The target is a DUF2185 domain-containing protein from Pseudomonadota: MLWKFEDPQNVAVFVNRRAIQDGGWIARVVHDDDDGAWQFHAHGSEEVDEKDIMILSLRNIVKKDSTIMQLADLPYGWHAWRETKSSPWKRGKRV

The starting binder is a nanobody, numbered sequentially along its chain: EVQLVESGGGLVQPGGSLRLSCAASGRTSILNGMGWFRQAPGQEREFVALIQLDIDFTDYSDSAKGRFTISRDNAKNTVYLQMNSLKPEDTGVYFCAAQDLNNYKKLYWGQGTQVTVSS

All structures and binding outcomes here are computed predictions, not laboratory measurements.

## Trial 1: L107F

L107F, in the binder's CDR3, is predicted to favor binding. Leu107 packs against the target's Ile55, while Phe107 reaches both Ile55 and Phe14. The larger ring probably covers more of the hydrophobic patch these strand residues form. Elsewhere, binder Asn32 gains a hydrogen bond to target Arg17 and binder Phe57 meets target Ile20, though binder Glu46 lets go of target Asn10. This design becomes the running best.

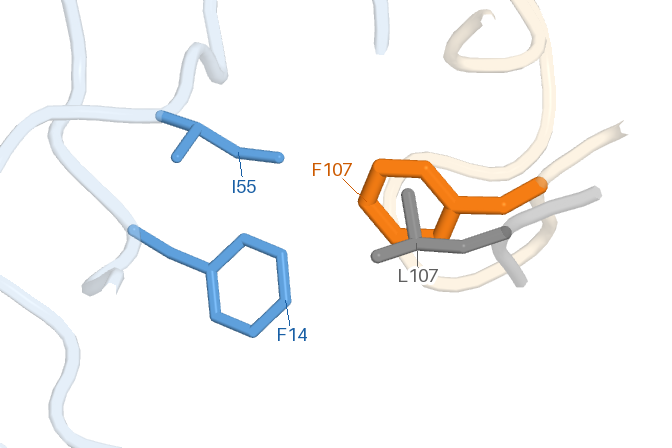
L107F beside target Phe14 and Ile55, with the old side chain in gray, the new one in orange and target residues in blue. Here and below, any dashes link polar atoms that lie close in one sampled model; the text follows the consensus of the predictions, so the two can differ.

## Trial 2: Q99A

Carrying Q99A, the binder is predicted to interact far more weakly than the running best. Gln99 in CDR3 hydrogen-bonds to the backbone of target Ile53 and rests against target Ile55. Alanine's methyl group cannot make that bond and offers little packing, which may explain why the model finds no convincing way to dock the variant.

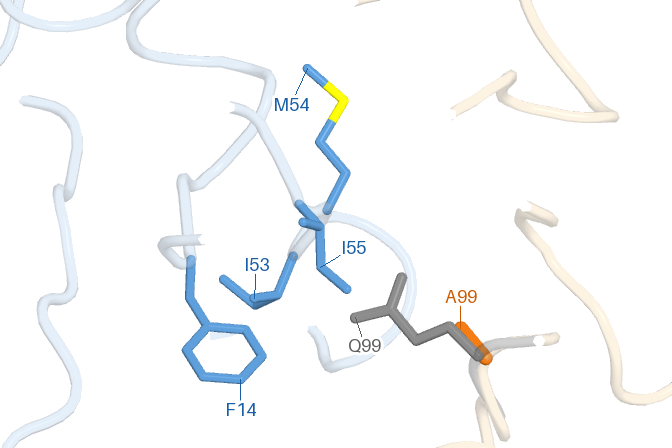
Q99A laid onto the earlier design's pose, near target Phe14, Ile53, Met54 and Ile55.

## Trial 3: I55V + K105T

The I55V + K105T mutant looks like a big step backward in the prediction. The binder's own Ile55, in CDR2, leans on target Arg17. Lys105 in CDR3 lies against target Phe14 and forms salt bridges with target Asp32 and Asp35. Valine trims the first contact, and threonine lacks lysine's reach and charge. No reliable complex emerges, and either substitution could be responsible.

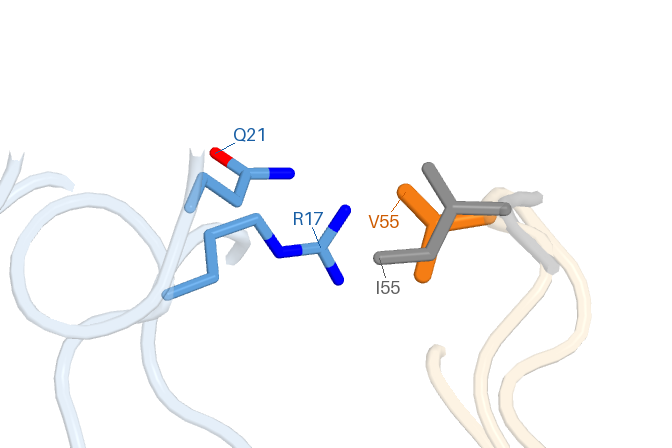
I55V laid onto the earlier design's pose, near target Arg17 and Gln21.

## Trial 4: N103V

With N103V, the binder is a much weaker predicted hit than the running best. Asn103 in CDR3 only grazes target Glu50, yet valine leaves the binding mode uncertain. The contacts don't explain this. Perhaps the loop needs a backbone shape that asparagine adopts more easily than branched valine.

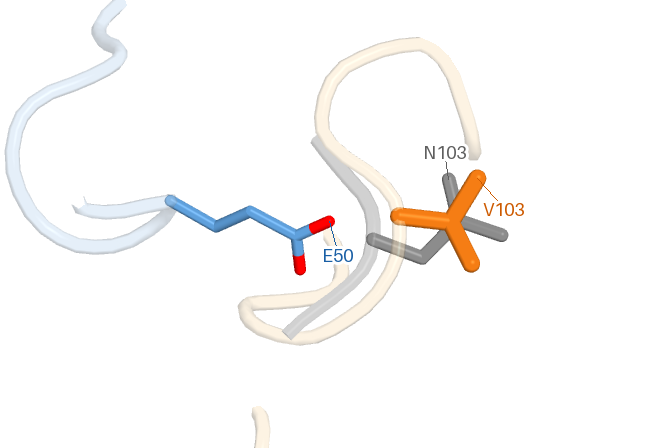
N103V near target Glu50.

## Trial 5: L101Q + K105L

The L101Q + K105L variant, modelled with the target, appears to be a far weaker binder, with no dependable docking position. Both substitutions fall in CDR3. Glutamine puts a polar group where Leu101 packs against target Lys51. Leucine could suit target Phe14, but it cannot replace the salt bridges from Lys105 to target Asp32 and Asp35. Losing that charge is a plausible cause, though L101Q may contribute.

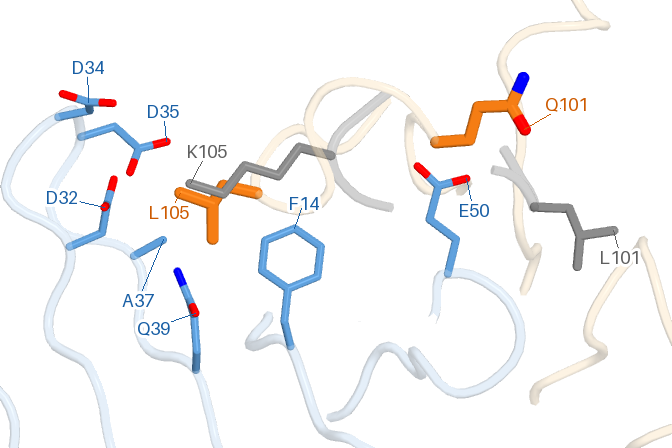
L101Q + K105L with target Phe14, Asp32, Asp34, Asp35 and Glu50 among the surrounding residues.

## Trial 6: L50F

L50F modifies the binder's CDR2, and its predicted affinity rises sharply. Both leucine and phenylalanine pack against target Ile55, but the binder's framework Phe47 now joins in. The broader ring seems to complete a snug hydrophobic cluster around that isoleucine. The gain comes even though binder Asn32, Gln52 and Ile55 lose their contacts with target Arg17. Phe50 joins Phe107 in the running best.

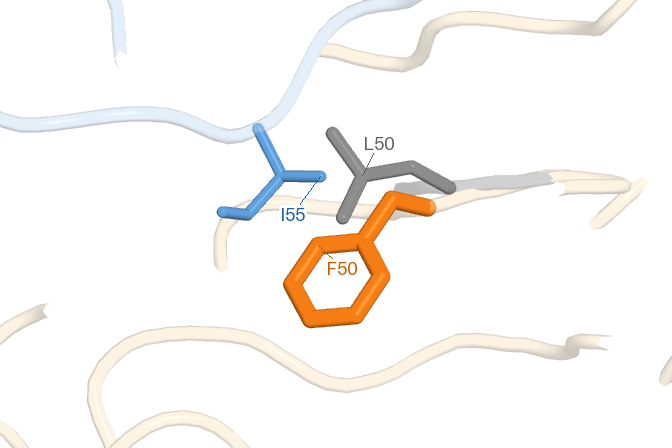
L50F beside target Ile55.

## Trial 7: D59N + F107Y

D59N + F107Y is predicted to strongly disfavor binding. Asp59 in CDR2 hydrogen-bonds to target Asn60 and the backbone of target Ser57. Asn59 bonds to the backbone of target Ile55 instead, still touching Leu56. Tyr107 keeps phenylalanine's partners, target Phe14 and Ile55, but brings a polar hydroxyl to a greasy patch. Binder Phe57 also loses target Leu56, and binder Gln99 loses target Ile55. The damage can't be assigned to either substitution alone.

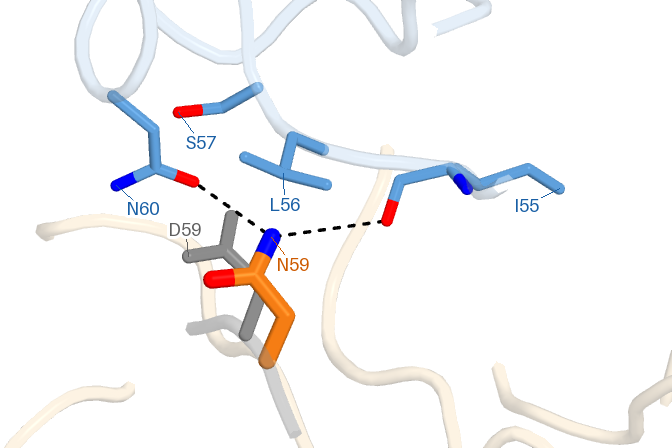
D59N near target Ile55, Leu56, Ser57 and Asn60.

## Trial 8: Y104R

Carrying Y104R, the binder forms a far weaker modelled interaction than the running best. Tyr104 in CDR3 nestles among the target's Phe14, Gln39, Glu50 and Ile53, hydrogen-bonding to Gln39 and, through its own backbone, to Glu50. Arginine might seem a good partner for that glutamate, but the variant has no trustworthy placement. The site probably needs a flat ring with a polar tip, which a flexible, charged chain imitates poorly.

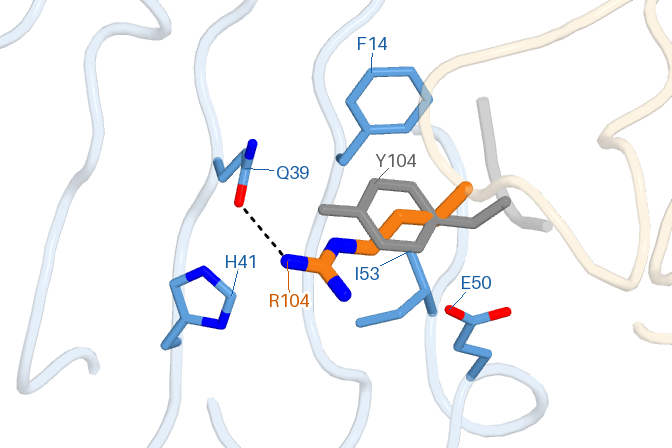
Y104R among target Phe14, Gln39, His41, Glu50 and Ile53.

## Trial 9: F50L + K105W

Honestly, the F50L + K105W mutant looks like a major setback in the model, which cannot settle on a complex. F50L undoes the earlier gain at target Ile55. Tryptophan removes the charge that Lys105 here offers to target Asp32, Asp34 and Asp35, and adds considerable bulk near Phe14. Earlier designs dock with Leu50, so suspicion falls on Trp105, although it isn't tested alone.

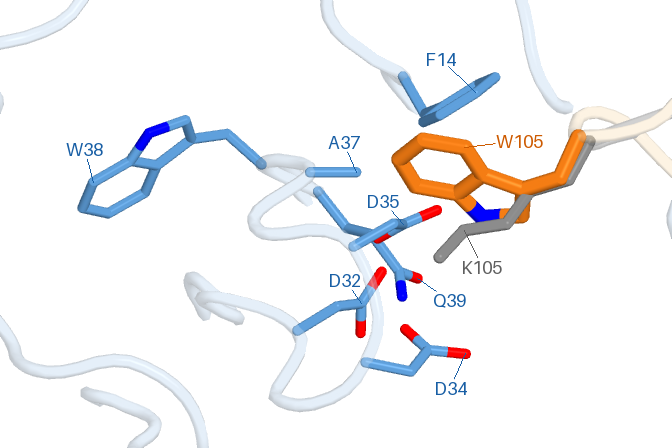
K105W laid onto the earlier design's pose, near target Phe14, Asp32, Asp34 and Asp35.

## Trial 10: G33S + D59S

The binder with G33S + D59S is a stronger predicted hit than the running best. Position 33 in CDR1 makes no lasting target contact as glycine or serine. Ser59 gives up aspartate's bonds to target Ser57 and Asn60, bonds to the backbone of target Ile55 and stays against Leu56. Binder Glu46 regains its hydrogen bond to target Asn10, while binder Asp62 stops packing against target Arg59.

Asn59 makes the same contacts as Ser59 in a design that fares badly, so the new backbone bond cannot guarantee a gain. Serine's small size may help, or Ser33 may steady its loop. Both substitutions enter the running best, with the credit unresolved.

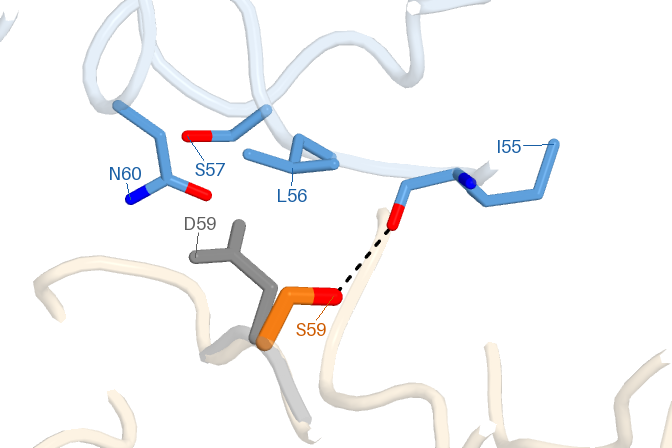
D59S near target Ile55, Leu56, Ser57 and Asn60.

## Trial 11: N102H

Modelled in complex with the target, the N102H variant seems to bind about as well as the running best. Asparagine and histidine both just brush target Glu50, so this CDR3 side chain probably contributes little. Asn102 stays.

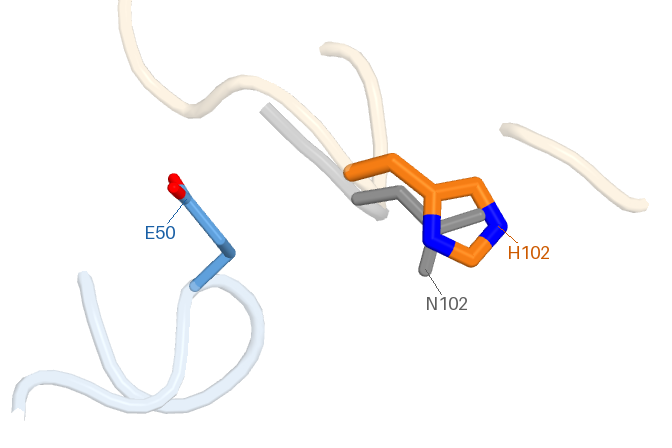
N102H near target Glu50.

## Trial 12: F50Y

When F50Y is introduced, predicted affinity falls. Tyr50 still packs against target Ile55, and binder Gln52 picks up a hydrogen bond to target Arg17, but binder Gln99 loses its bond to the backbone of target Ile53. The added hydroxyl may disturb a closely fitted cluster. Of leucine, phenylalanine and tyrosine, the purely hydrophobic ring does best here.

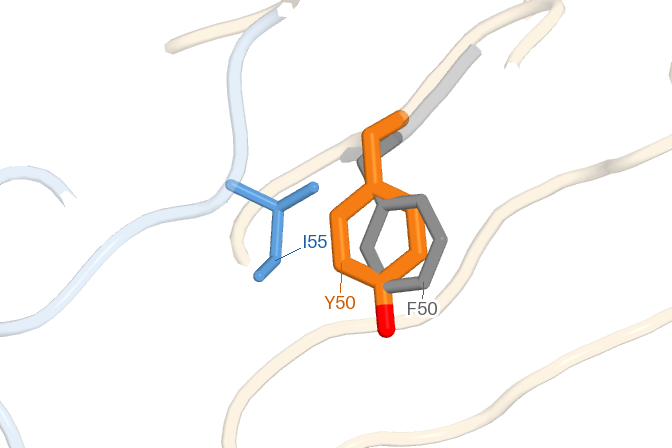
F50Y beside target Ile55.

## Trial 13: D54V

D54V, in the binder's CDR2, is predicted to disfavor binding heavily. Asp54 forms a salt bridge with Arg17 on a target helix, whereas uncharged valine finds no consistent partner. Binder Asn32 also loses its hydrogen bond to the backbone of target Lys51. Renewed packing between binder Asp62 and target Arg59 apparently cannot compensate.

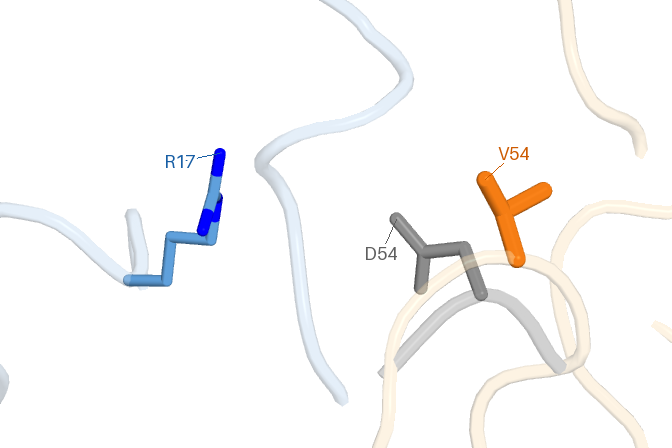
D54V near target Arg17.

## Trial 14: D54Y

Carrying D54Y, the binder is expected to hold the target more weakly than the running best. An aromatic ring can stack against arginine, but Tyr54 makes no stable contact with target Arg17, and the salt bridge is gone. The penalty is milder than with valine, though still clear.

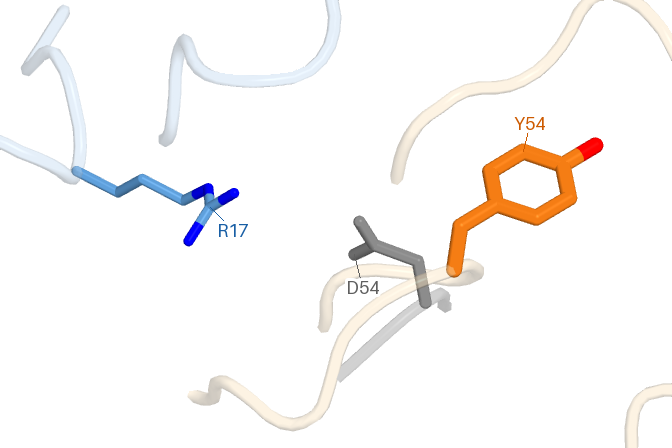
D54Y near target Arg17.

## Trial 15: D54W

The D54W mutant looks like a long step backward in predicted binding. Tryptophan also gives up the salt bridge to target Arg17 without finding a replacement, although binder Asp62 again packs against target Arg59. Valine, tyrosine and tryptophan differ widely in size and all do worse, which points to the missing negative charge as the shared problem.

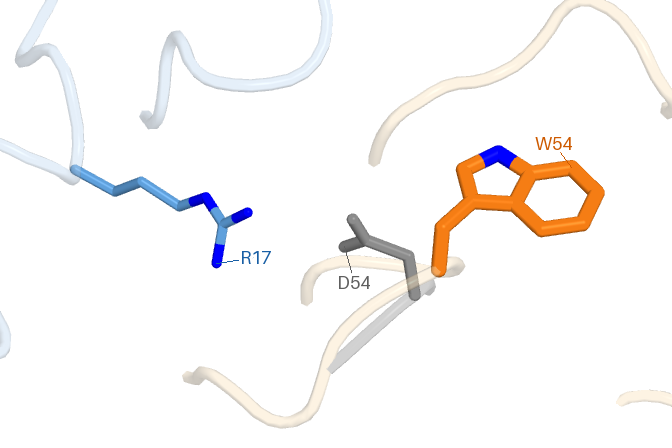
D54W near target Arg17.

## Trial 16: N102R

With N102R, the binder is predicted to be a comparable hit to the running best. Arginine could in principle pair with target Glu50, but like asparagine it only skims that residue. A nearby opposite charge seems to add little unless the geometry brings the two together. Asn102 stays.

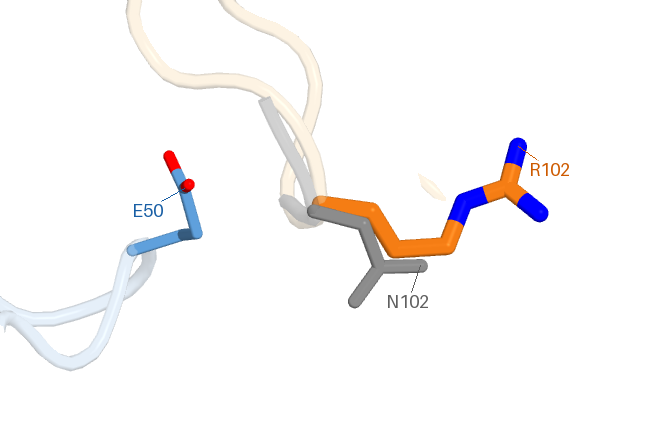
N102R near target Glu50.

## What this target wants

The best design overall comes from trial 10 and carries G33S + L50F + D59S + L107F. It is predicted to bind far better than the starting nanobody, with a confidently modelled interface.

Its sequence is: EVQLVESGGGLVQPGGSLRLSCAASGRTSILNSMGWFRQAPGQEREFVAFIQLDIDFTSYSDSAKGRFTISRDNAKNTVYLQMNSLKPEDTGVYFCAAQDLNNYKKFYWGQGTQVTVSS

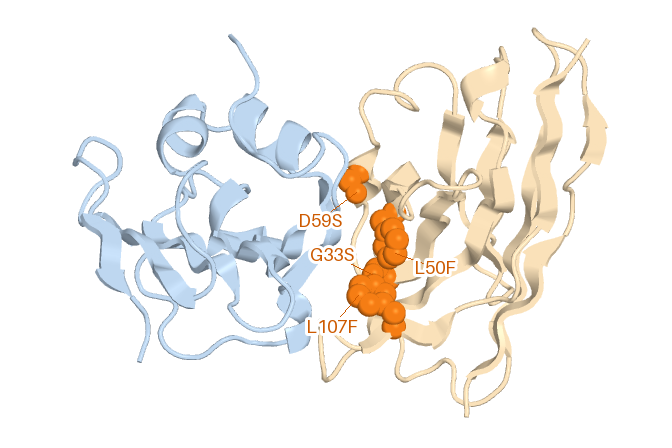
The whole final complex, with the target in pale blue, the binder in pale orange and the side chains changed from the start as orange spheres.

The predictions favor hydrophobic rings around the target's Ile55 and Phe14. Phenylalanine at binder positions 50 and 107 each improves on leucine, and framework Phe47 adds to the cluster. Next to it, binder Tyr104 supplies a ring with a hydrogen-bonding tip, and binder Gln99 reaches the backbone of target Ile53. Both appear worth keeping.

Around that core, the predictions favor complementary charges: an acidic side chain at binder position 54 for target Arg17, and probably lysine at 105 for target Asp32 and Asp35. Every design without Lys105 fares far worse, though each also carries another substitution. Serines at binder positions 33 and 59 are favored as a pair, and position 102 tolerates histidine or arginine without benefit.

The predictions argue against adding a hydroxyl at binder position 50, shrinking Gln99 to alanine, swapping Tyr104 for arginine or putting a hydrophobic side chain at 54. They also disfavor valine at 103, even though the asparagine there hardly meets the target.